# How side-chain swaps shaped a nanobody's interface with a bacterial mRNA interferase

The starting design was a 126-residue nanobody (VHH) that sat across two neighbouring patches of a bacterial mRNA interferase. Its framework and CDR2 covered a short helix and the loop after it, while CDR3 reached over to a helix near the target's C-terminus. All structures and binding outcomes here were computed, not measured.

Target sequence: MTPAVQHGGLYVADLSPRRGTEPGKPRPVLIIQTDLLNAVGHPSTWVLPCTTRMTGESLLRVLLPRGAAGNAADCEVMIDQSRAIDNRRLKRRLGTVPPRLLAEVKEKLRRLGDI

Starting nanobody: QVQLVESGGGLVQPGGSLRLSCAASGFSSSDYSTLAMGWFRQAPGQGLEAVAAIIWSDGSAYYADSVKGRFTISRDNSKNTLYLQMNSLRAEDTAVYYCAAETLREILSAGDSLYWGQGTLVTVSS

Co-folded model of the target and the binder:
């Protein structure tokens, strides 16, 4: 059963297998996709994955402190690793990214995409 | 300024049909490559419910389960107009219907970025 998908939400997602049937490594993903599409059951979702491998890099990463969006540990949103995933890979909602951090993510994503 | 103007609402009997229109103005020519538009509805005393959405560039359409097979979303590039063809109407389809639009520039902006029309009332009653 797939949870309701909302823009700015943080979810646990199974981003494995990279190439097929191997068990996944769940990780948090941030939903960037518009609620215009989320609300009508678009079958895939544009997301940014998060990593606990902390780099401190400022151009391509945004820090989510532990608990900021329901995440159990500090993590970084990976601006340069966006992807569309099948909604069946979305497992559980963790929370909502605070507005200031979401705005930072969007600003960096705009700069990376030259928008 | 972007403006969305709905029309085509009215009173119709169960089993009947209506076609809603949403005339769009104010988008730049480059906006259309990332434009998505859709319809939402709000029944008296209830929250907003998504009905259908379309990707403007290729016409890909998506529907809420409650309307699949009965409603068809479409657009006309030459008139910058979004349509909702509603067939086999039921009493539960009674609502104010709103047109909504968003581009990639708007979704990546800091605030809420959906453009909304004023709404058009559809009443399904015998």
């Amino acid at each position: 059963m797939t949870p309701a998908v909302q823009h700015g939400g943080l979810y646990v997602a199974d981003l494995s297998p990279r190439r097929g049937t191997e068990p996944g490594k769940p990780r948090p993903v941030l939903i960037i996709q518009t609620d215009l599409l989320n609300a009508v059951g678009h079958p895939s979702t544009w997301v940014l994955p998060c990593t606990t491998r902390m780099t401190g890099e400022s151009l391509l990463r945004v820090l989510l402190p532990r608990g900021a969006a329901g995440n159990a540990a500090d993590c970084e949103v990976m601006i340069d690793q966006s992807r569309a995933i099948d909604n069946r890979r979305l497992k559980r909602r963790l929370g909502t990214v605070p507005p200031r951090l979401l705005a930072e993510v969007k600003e960096k994503l705009r700069r990376l995409g030259d928008i | 300024q972007v403006q969305l103007v709905e029309s085509g609402g009215g009173l119709v009997q169960p089993g009947g049909s209506l076609r809603l229109s949403c005339a769009a103005s104010g988008f730049s020519s480059s906006d259309y490559s990332t434009l998505a538009m859709g319809w939402f509805r709000q029944a008296p005393g209830q929250g907003l419910e998504a009905v259908a959405a379309i990707i403007w560039s290729d016409g890909s359409a998506y529907y809420a389960d409650s309307v699949k097979g009965r409603f068809t979303i479409s657009r006309d590039n030459s008139k910058n107009t979004l349509y909702l063809q509603m067939n086999s109407l039921r009493a539960e389809d009674t609502a104010v219907y709103y047109c909504a639009a968003e581009t990639l520039r708007e979704i990546l902006s800091a605030g809420d970025s959906l453009y909304w029309g004023q709404g058009t009332l559809v009443t399904v009653s015998s």

Numbering runs sequentially along each chain, with no antibody scheme. On the target's short helix, Leu36 met binder Phe40 and Leu114, Leu37 met binder Ile55, and Ala39 met binder Ala50. Binder Tyr62 lay across target Val40, His42 and Pro43. In CDR3, Glu102 and Ile107 contacted target Thr34, Leu104 rested on target Trp46 and Ile115, and residues 107 to 109 ran alongside the C-terminal helix.

Each trial was built on and compared with the best design so far, which I'll call the reference.

## The short helix and the CDR3 contact patch

Trial 1 introduced M37W, and what came back was a predicted decline in binding. Binder Met37, in CDR1, had only grazed target Leu36. Tryptophan offered more hydrophobic surface, but the variant could not be placed reliably on the target, perhaps because the rigid indole needed more room than the flexible methionine. The starting design remained the reference.

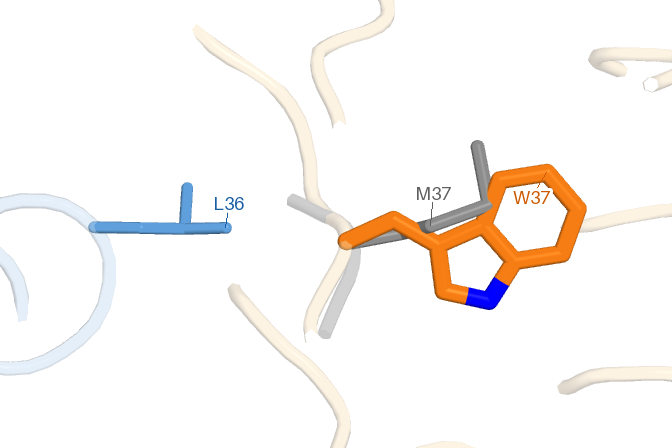
M37W beside target Leu36, with the old side chain in gray, the new one in orange and the target in blue. Only one of the repeated predictions is pictured each time, with dashes for its possible hydrogen bonds; the text counts only contacts that most of the models share.

Carrying A53W in trial 2, the binder was predicted to attach far less firmly. Ala53 of CDR2 had sat just within reach of target Leu36, Leu37 and Val40. No dependable pose emerged with tryptophan. My reading is that alanine's light contact reflected a tight space, with little room for anything much larger than a methyl group.

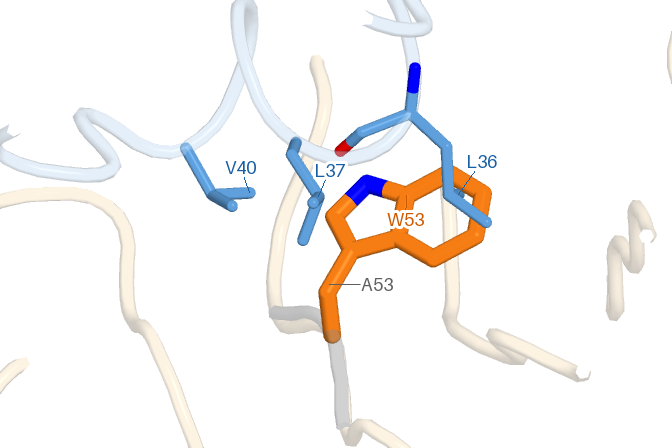
A53W overlaid on the reference pose, with target Leu36, Leu37 and Val40.

For L108Y in trial 3, the computed change in binding was a large decrease. Binder Leu108 had nestled against target Leu109 and Arg110, with a backbone hydrogen bond to Arg110. The tyrosine variant's placement was uncertain, but a long ring with a polar tip plausibly fitted this surface less well than a compact, branched side chain.

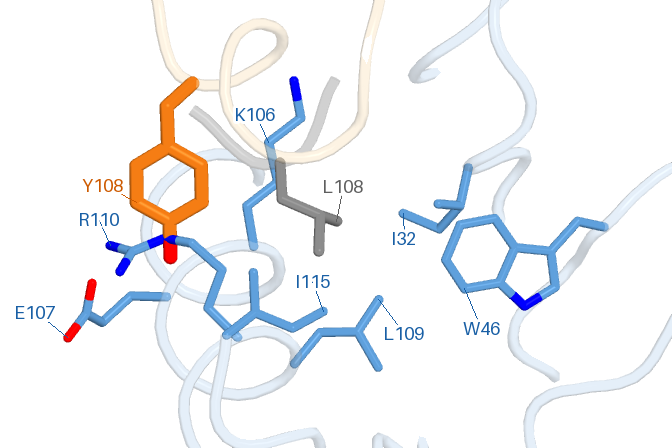
L108Y superimposed on the reference pose, near target Trp46, Leu109, Arg110 and Ile115.

Trial 4, I55F, was likely a major setback. Ile55 of CDR2 had made an aliphatic contact with target Leu37, and the phenylalanine version had no trustworthy binding geometry. Both residues are hydrophobic, which pointed to size or shape as the problem.

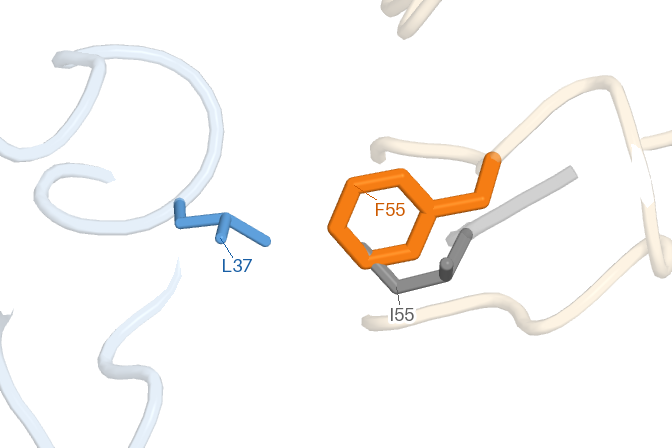
I55F next to target Leu37.

In trial 5, M37R was predicted to strongly disfavor complex formation. The swap put a positive charge where the binder's methionine had brushed target Leu36, and the complex became poorly defined. A leucine offers arginine nothing in exchange for the water it sheds, and arginine, like the earlier tryptophan, may also have been too large.

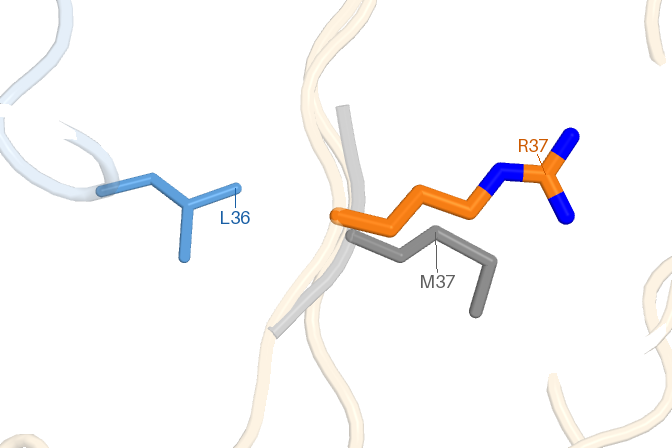
M37R next to target Leu36.

Evaluating G38E in trial 6 suggested much poorer binding. Gly38 of CDR1 had made only glancing contact with target Leu36. Without a reliable pose the cause stayed open, though glutamate added both volume and charge beside a hydrophobic residue, where there had been no side chain at all.

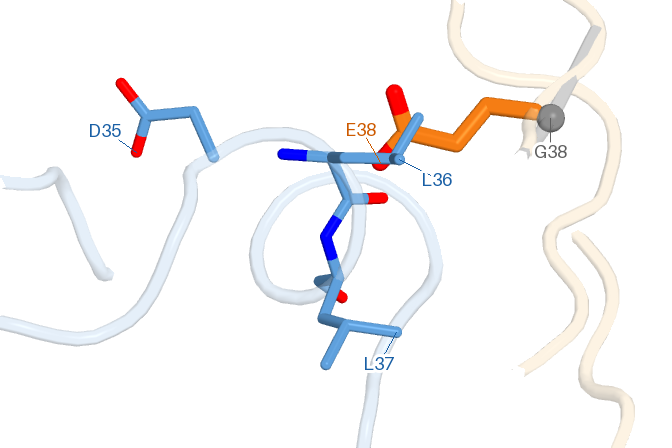
G38E laid over the reference pose, with target Asp35, Leu36 and Leu37.

Trial 7 brought in I107H and L108D together, and the result was a steep decline in predicted binding. Binder Ile107 had leaned on target Thr34 and made a backbone hydrogen bond to target Lys106, while binder Leu108 covered target Leu109 and Arg110. Making both CDR3 residues polar probably stripped the loop of a hydrophobic face, but no convincing complex was found and neither swap could be blamed alone. The reference was still the starting design.

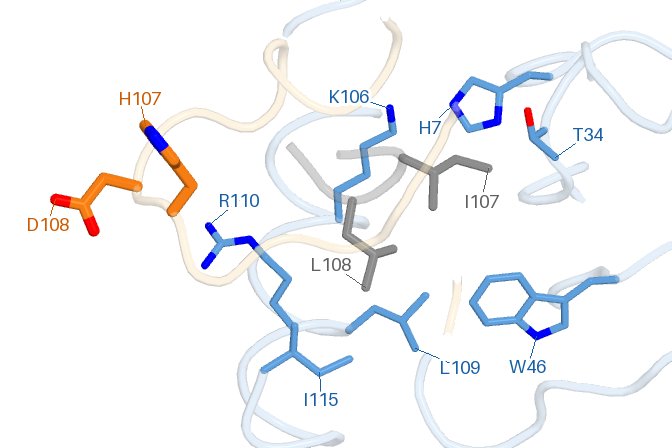
I107H and L108D overlaid on the reference pose, with target Thr34, Trp46, Lys106, Leu109 and Arg110.

## Around target Leu36 and the C-terminal helix

With L114F in trial 8, the binder was expected to hold the target more firmly. Leu114, late in CDR3, had rested on target Leu36. Phenylalanine kept that contact and extended to target Asp35, so the broader ring may have covered the start of the short helix better in this background. This variant became the reference.

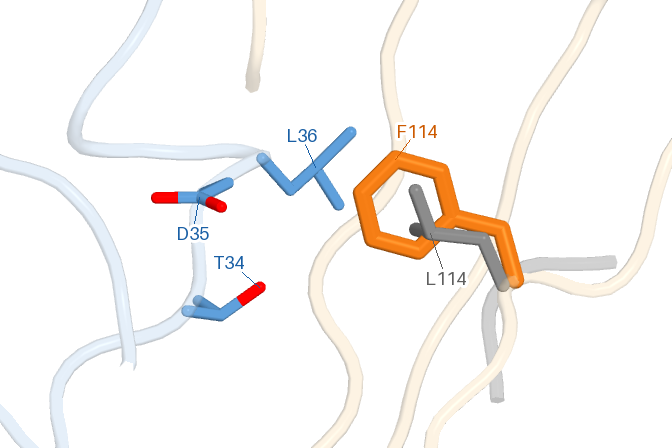
L114F with target Thr34, Asp35 and Leu36.

The predicted effect of S109D in trial 9 was a large decrease in binding. Binder Ser109 had made a backbone hydrogen bond to target Lys106, and aspartate kept it, so the contacts did not explain the loss. An acid might seem a natural partner for a helix bearing Lys106 and Arg110, but nearby opposite charges were no guarantee of a gain.

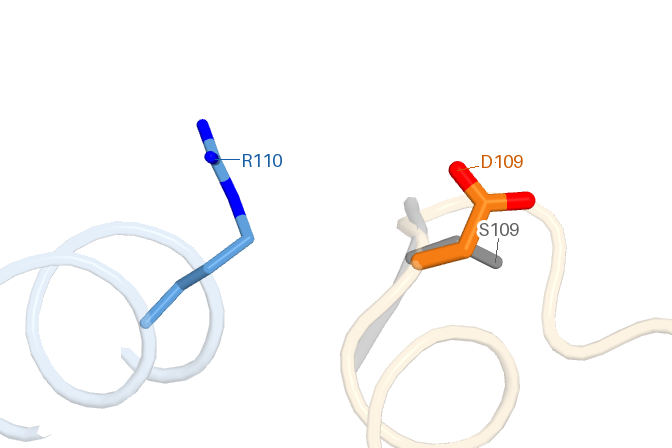
S109D beside target Arg110.

Trial 10 paired A36L with L108N and was likely a severe setback. Binder Ala36, in CDR1, had lightly touched target Leu36, and binder Leu108 had supplied the packing against target Leu109 and Arg110. The variant could not be positioned with any certainty. Crowding in CDR1 and a polar amide at a hydrophobic CDR3 contact were both plausible causes, and the trial did not separate them.

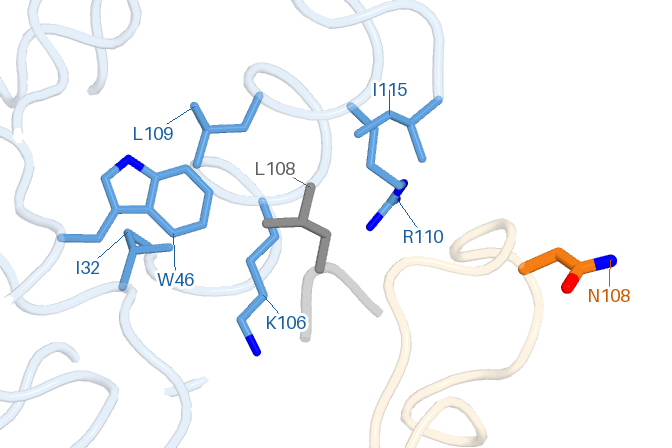
L108N superimposed on the reference pose, among target Trp46, Leu109, Arg110 and Ile115.

On its own in trial 11, L108D likely disfavored complex formation by a wide margin. Again there was no credible pose to replace the leucine's fit against target Leu109 and Arg110. Aspartate branches much as leucine does, but it is shorter and costly to bury, and any attraction to the arginine apparently fell short. The L114F variant stayed the reference.

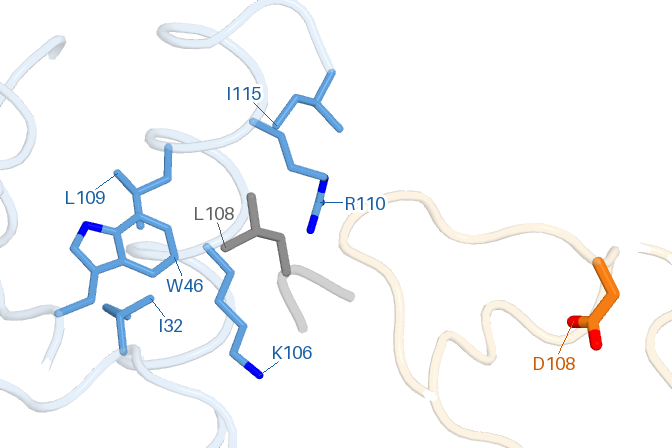
L108D laid over the reference pose, with target Lys106, Leu109, Arg110 and Ile115.

## CDR3 from target Thr34 across to Arg110

Testing E102Q with D112G in trial 12 suggested better binding in the model. Binder Gln102 kept the hydrogen bond that glutamate had made to target Thr34. Binder Asp112 had formed a hydrogen bond to target His7 and a salt bridge with target Lys106, whereas glycine merely skimmed Lys106.

The contacts alone did not account for the gain, since polar interactions were lost. Removing two negative charges may have lowered the cost of shedding water, or glycine may have let CDR3 relax. Neither swap was isolated, and both were carried into the new reference alongside Phe114.

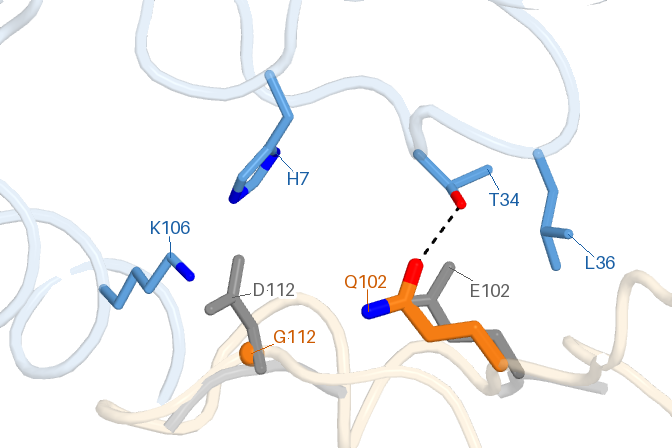
E102Q and D112G with target His7, Thr34, Leu36 and Lys106.

Introducing F114V in trial 13 gave essentially no shift in predicted binding. Valine lost the ring's contact with target Asp35 and hardly reached target Leu36, but binder Gln102 now settled against Leu36 and may have compensated. The extra reach of Phe114 therefore looked dispensable in this background, although the reference kept it.

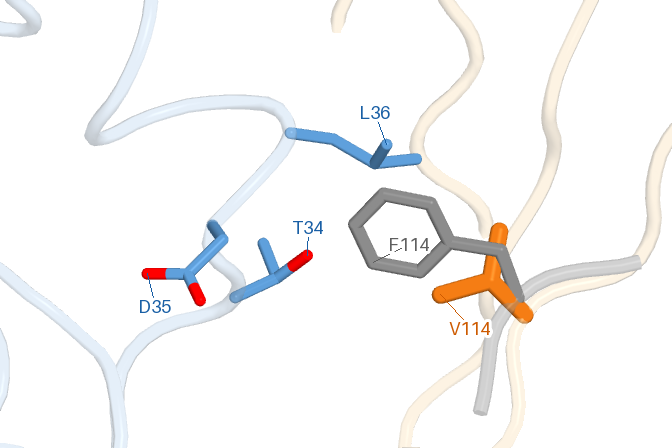
F114V with target Thr34, Asp35 and Leu36.

Carrying L108Y in trial 14, the updated binder was predicted to attach far less firmly. This time there was a pose to inspect. Tyrosine still lay against target Leu109 and Arg110 and also reached Ile115, while binder Tyr62 gained a hydrogen bond to target His42. However, the backbone hydrogen bonds from binder 108 to target Arg110 and from binder Ser109 to target Lys106 disappeared. The larger ring seemed to have gained side-chain contact by displacing the loop's backbone.

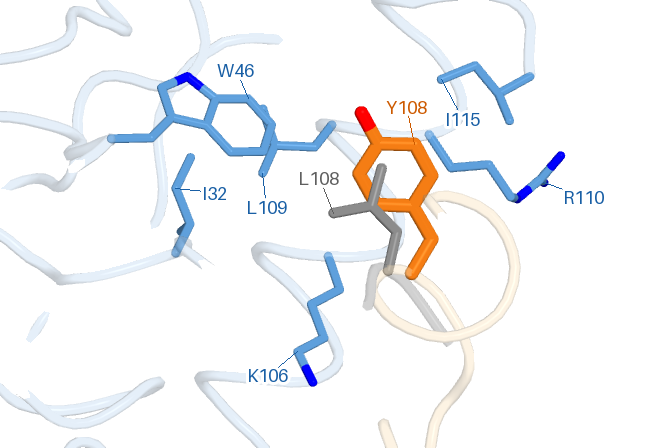
L108Y among target Lys106, Leu109, Arg110 and Ile115.

For Y62L plus I107F in trial 15, computed binding fell sharply. In CDR2, Leu62 held on to target Val40 and His42 but lost Pro43. In CDR3, Phe107 kept target Thr34 and the backbone bond to Lys106, and added target His7, Ile32 and Trp46.

Its neighbours changed too. Binder Leu104 lost target Trp46, and binder Leu108 gained contact with target Lys106 while losing its backbone bond to Arg110. The ring may have crowded the loop, but the smaller residue at 62 could also have been responsible.

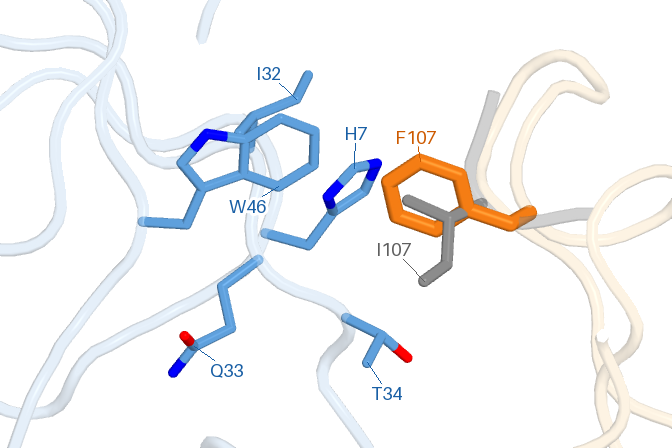
I107F with target His7, Ile32, Thr34 and Trp46.

Trial 16, I107L, was likely an improvement. Leucine preserved the contact with target Thr34 and the backbone bond to Lys106, and it also reached target His7 and Trp46. It has the same volume as isoleucine but branches one carbon farther out, which probably let it fill this spot while binder Leu104 and Leu108 kept their contacts. The swap joined the reference.

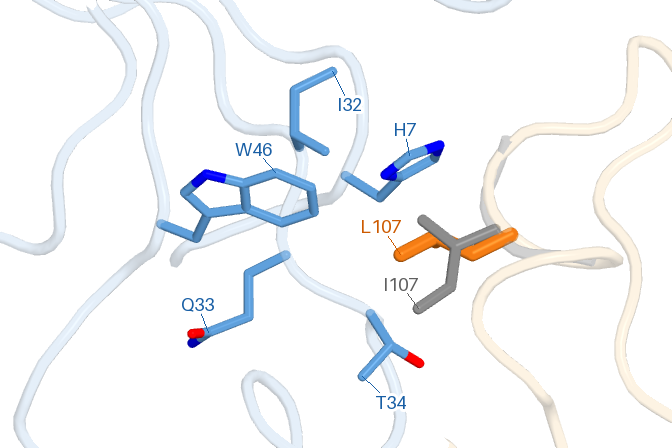
I107L with target His7, Ile32, Thr34 and Trp46.

In trial 17, Q102Y was predicted to disfavor complex formation heavily. Tyrosine lay against target Thr34 without the hydrogen bond that glutamine had made, and a new contact between binder Ala53 and target Leu36 did not rescue it. Glutamate and glutamine had both made that bond, so the position appeared to suit a flexible polar partner for the threonine.

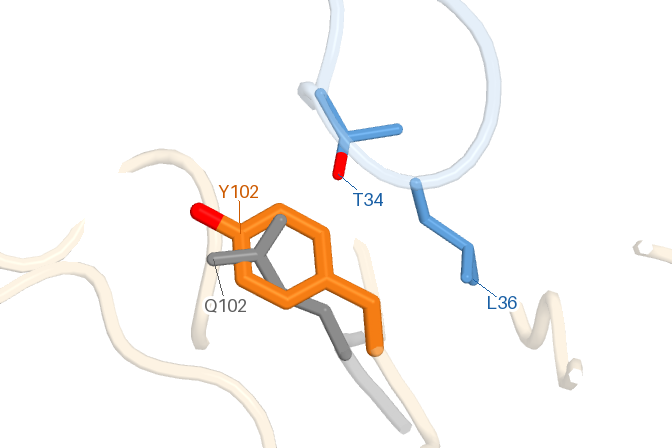
Q102Y beside target Thr34 and Leu36.

## CDR2 and the target's His42 loop

Modelling Y62F in trial 18 suggested roughly unchanged binding. In the reference, binder Tyr62 lay across target Val40, His42 and Pro43 and by now also hydrogen-bonded to His42. Phenylalanine lost that bond but retained the packing, implying that the ring mattered more than its hydroxyl. Tyr62 stayed.

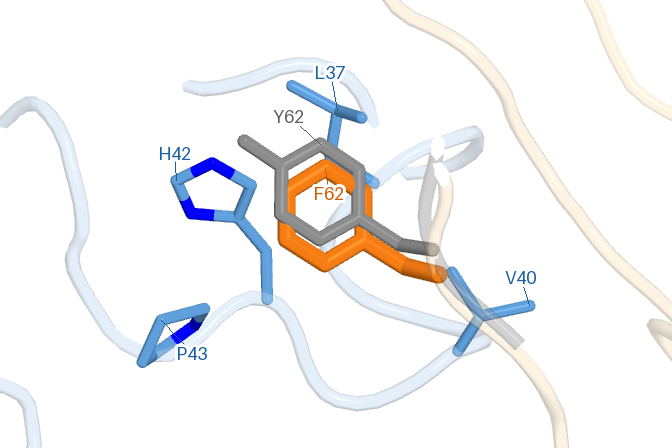
Y62F with target Val40, His42 and Pro43.

## The interface as a whole

The best design was the one from trial 16, carrying E102Q, I107L, D112G and L114F. It ranked far above the start, and its interface was predicted with confidence.

Final nanobody: QVQLVESGGGLVQPGGSLRLSCAASGFSSSDYSTLAMGWFRQAPGQGLEAVAAIIWSDGSAYYADSVKGRFTISRDNSKNTLYLQMNSLRAEDTAVYYCAAQTLRELLSAGGSFYWGQGTLVTVSS

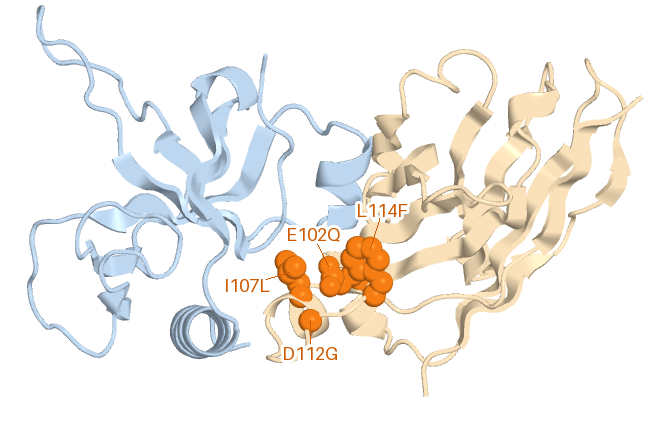
The whole final complex, with the target in pale blue, the binder in pale orange and the side chains that differ from the start as orange spheres.

The predictions favored a binder with medium-sized aliphatic side chains in CDR3. Leu104 and Leu107 shared target Trp46, Leu108 fitted against target Leu109 and Arg110, and backbone hydrogen bonds tied binder residues 107 to 109 to target Lys106 and Arg110. Leucine beat isoleucine at 107, and every variant that replaced Leu108 fared far worse.

Around the short helix, they favored a hydrogen-bonding partner for target Thr34 at binder 102, isoleucine over phenylalanine at 55, and probably an aromatic ring at 62, with the hydroxyl optional. Binder 114 was more forgiving: phenylalanine beat leucine, and valine later matched it. Binder Phe40, Ala50 and Leu104 made contacts in both the starting and final designs but were never varied.

The things to avoid, by these predictions, were bulk or charge at binder 37 and 38, a large ring at 53, tyrosine at 102 or 108, and aspartate at 108 or 109. Every variant that added an acid ranked far lower, while the one that removed a pair ranked higher. Overall, the models favored close-fitting, uncharged side chains that left CDR3's backbone hydrogen bonds intact.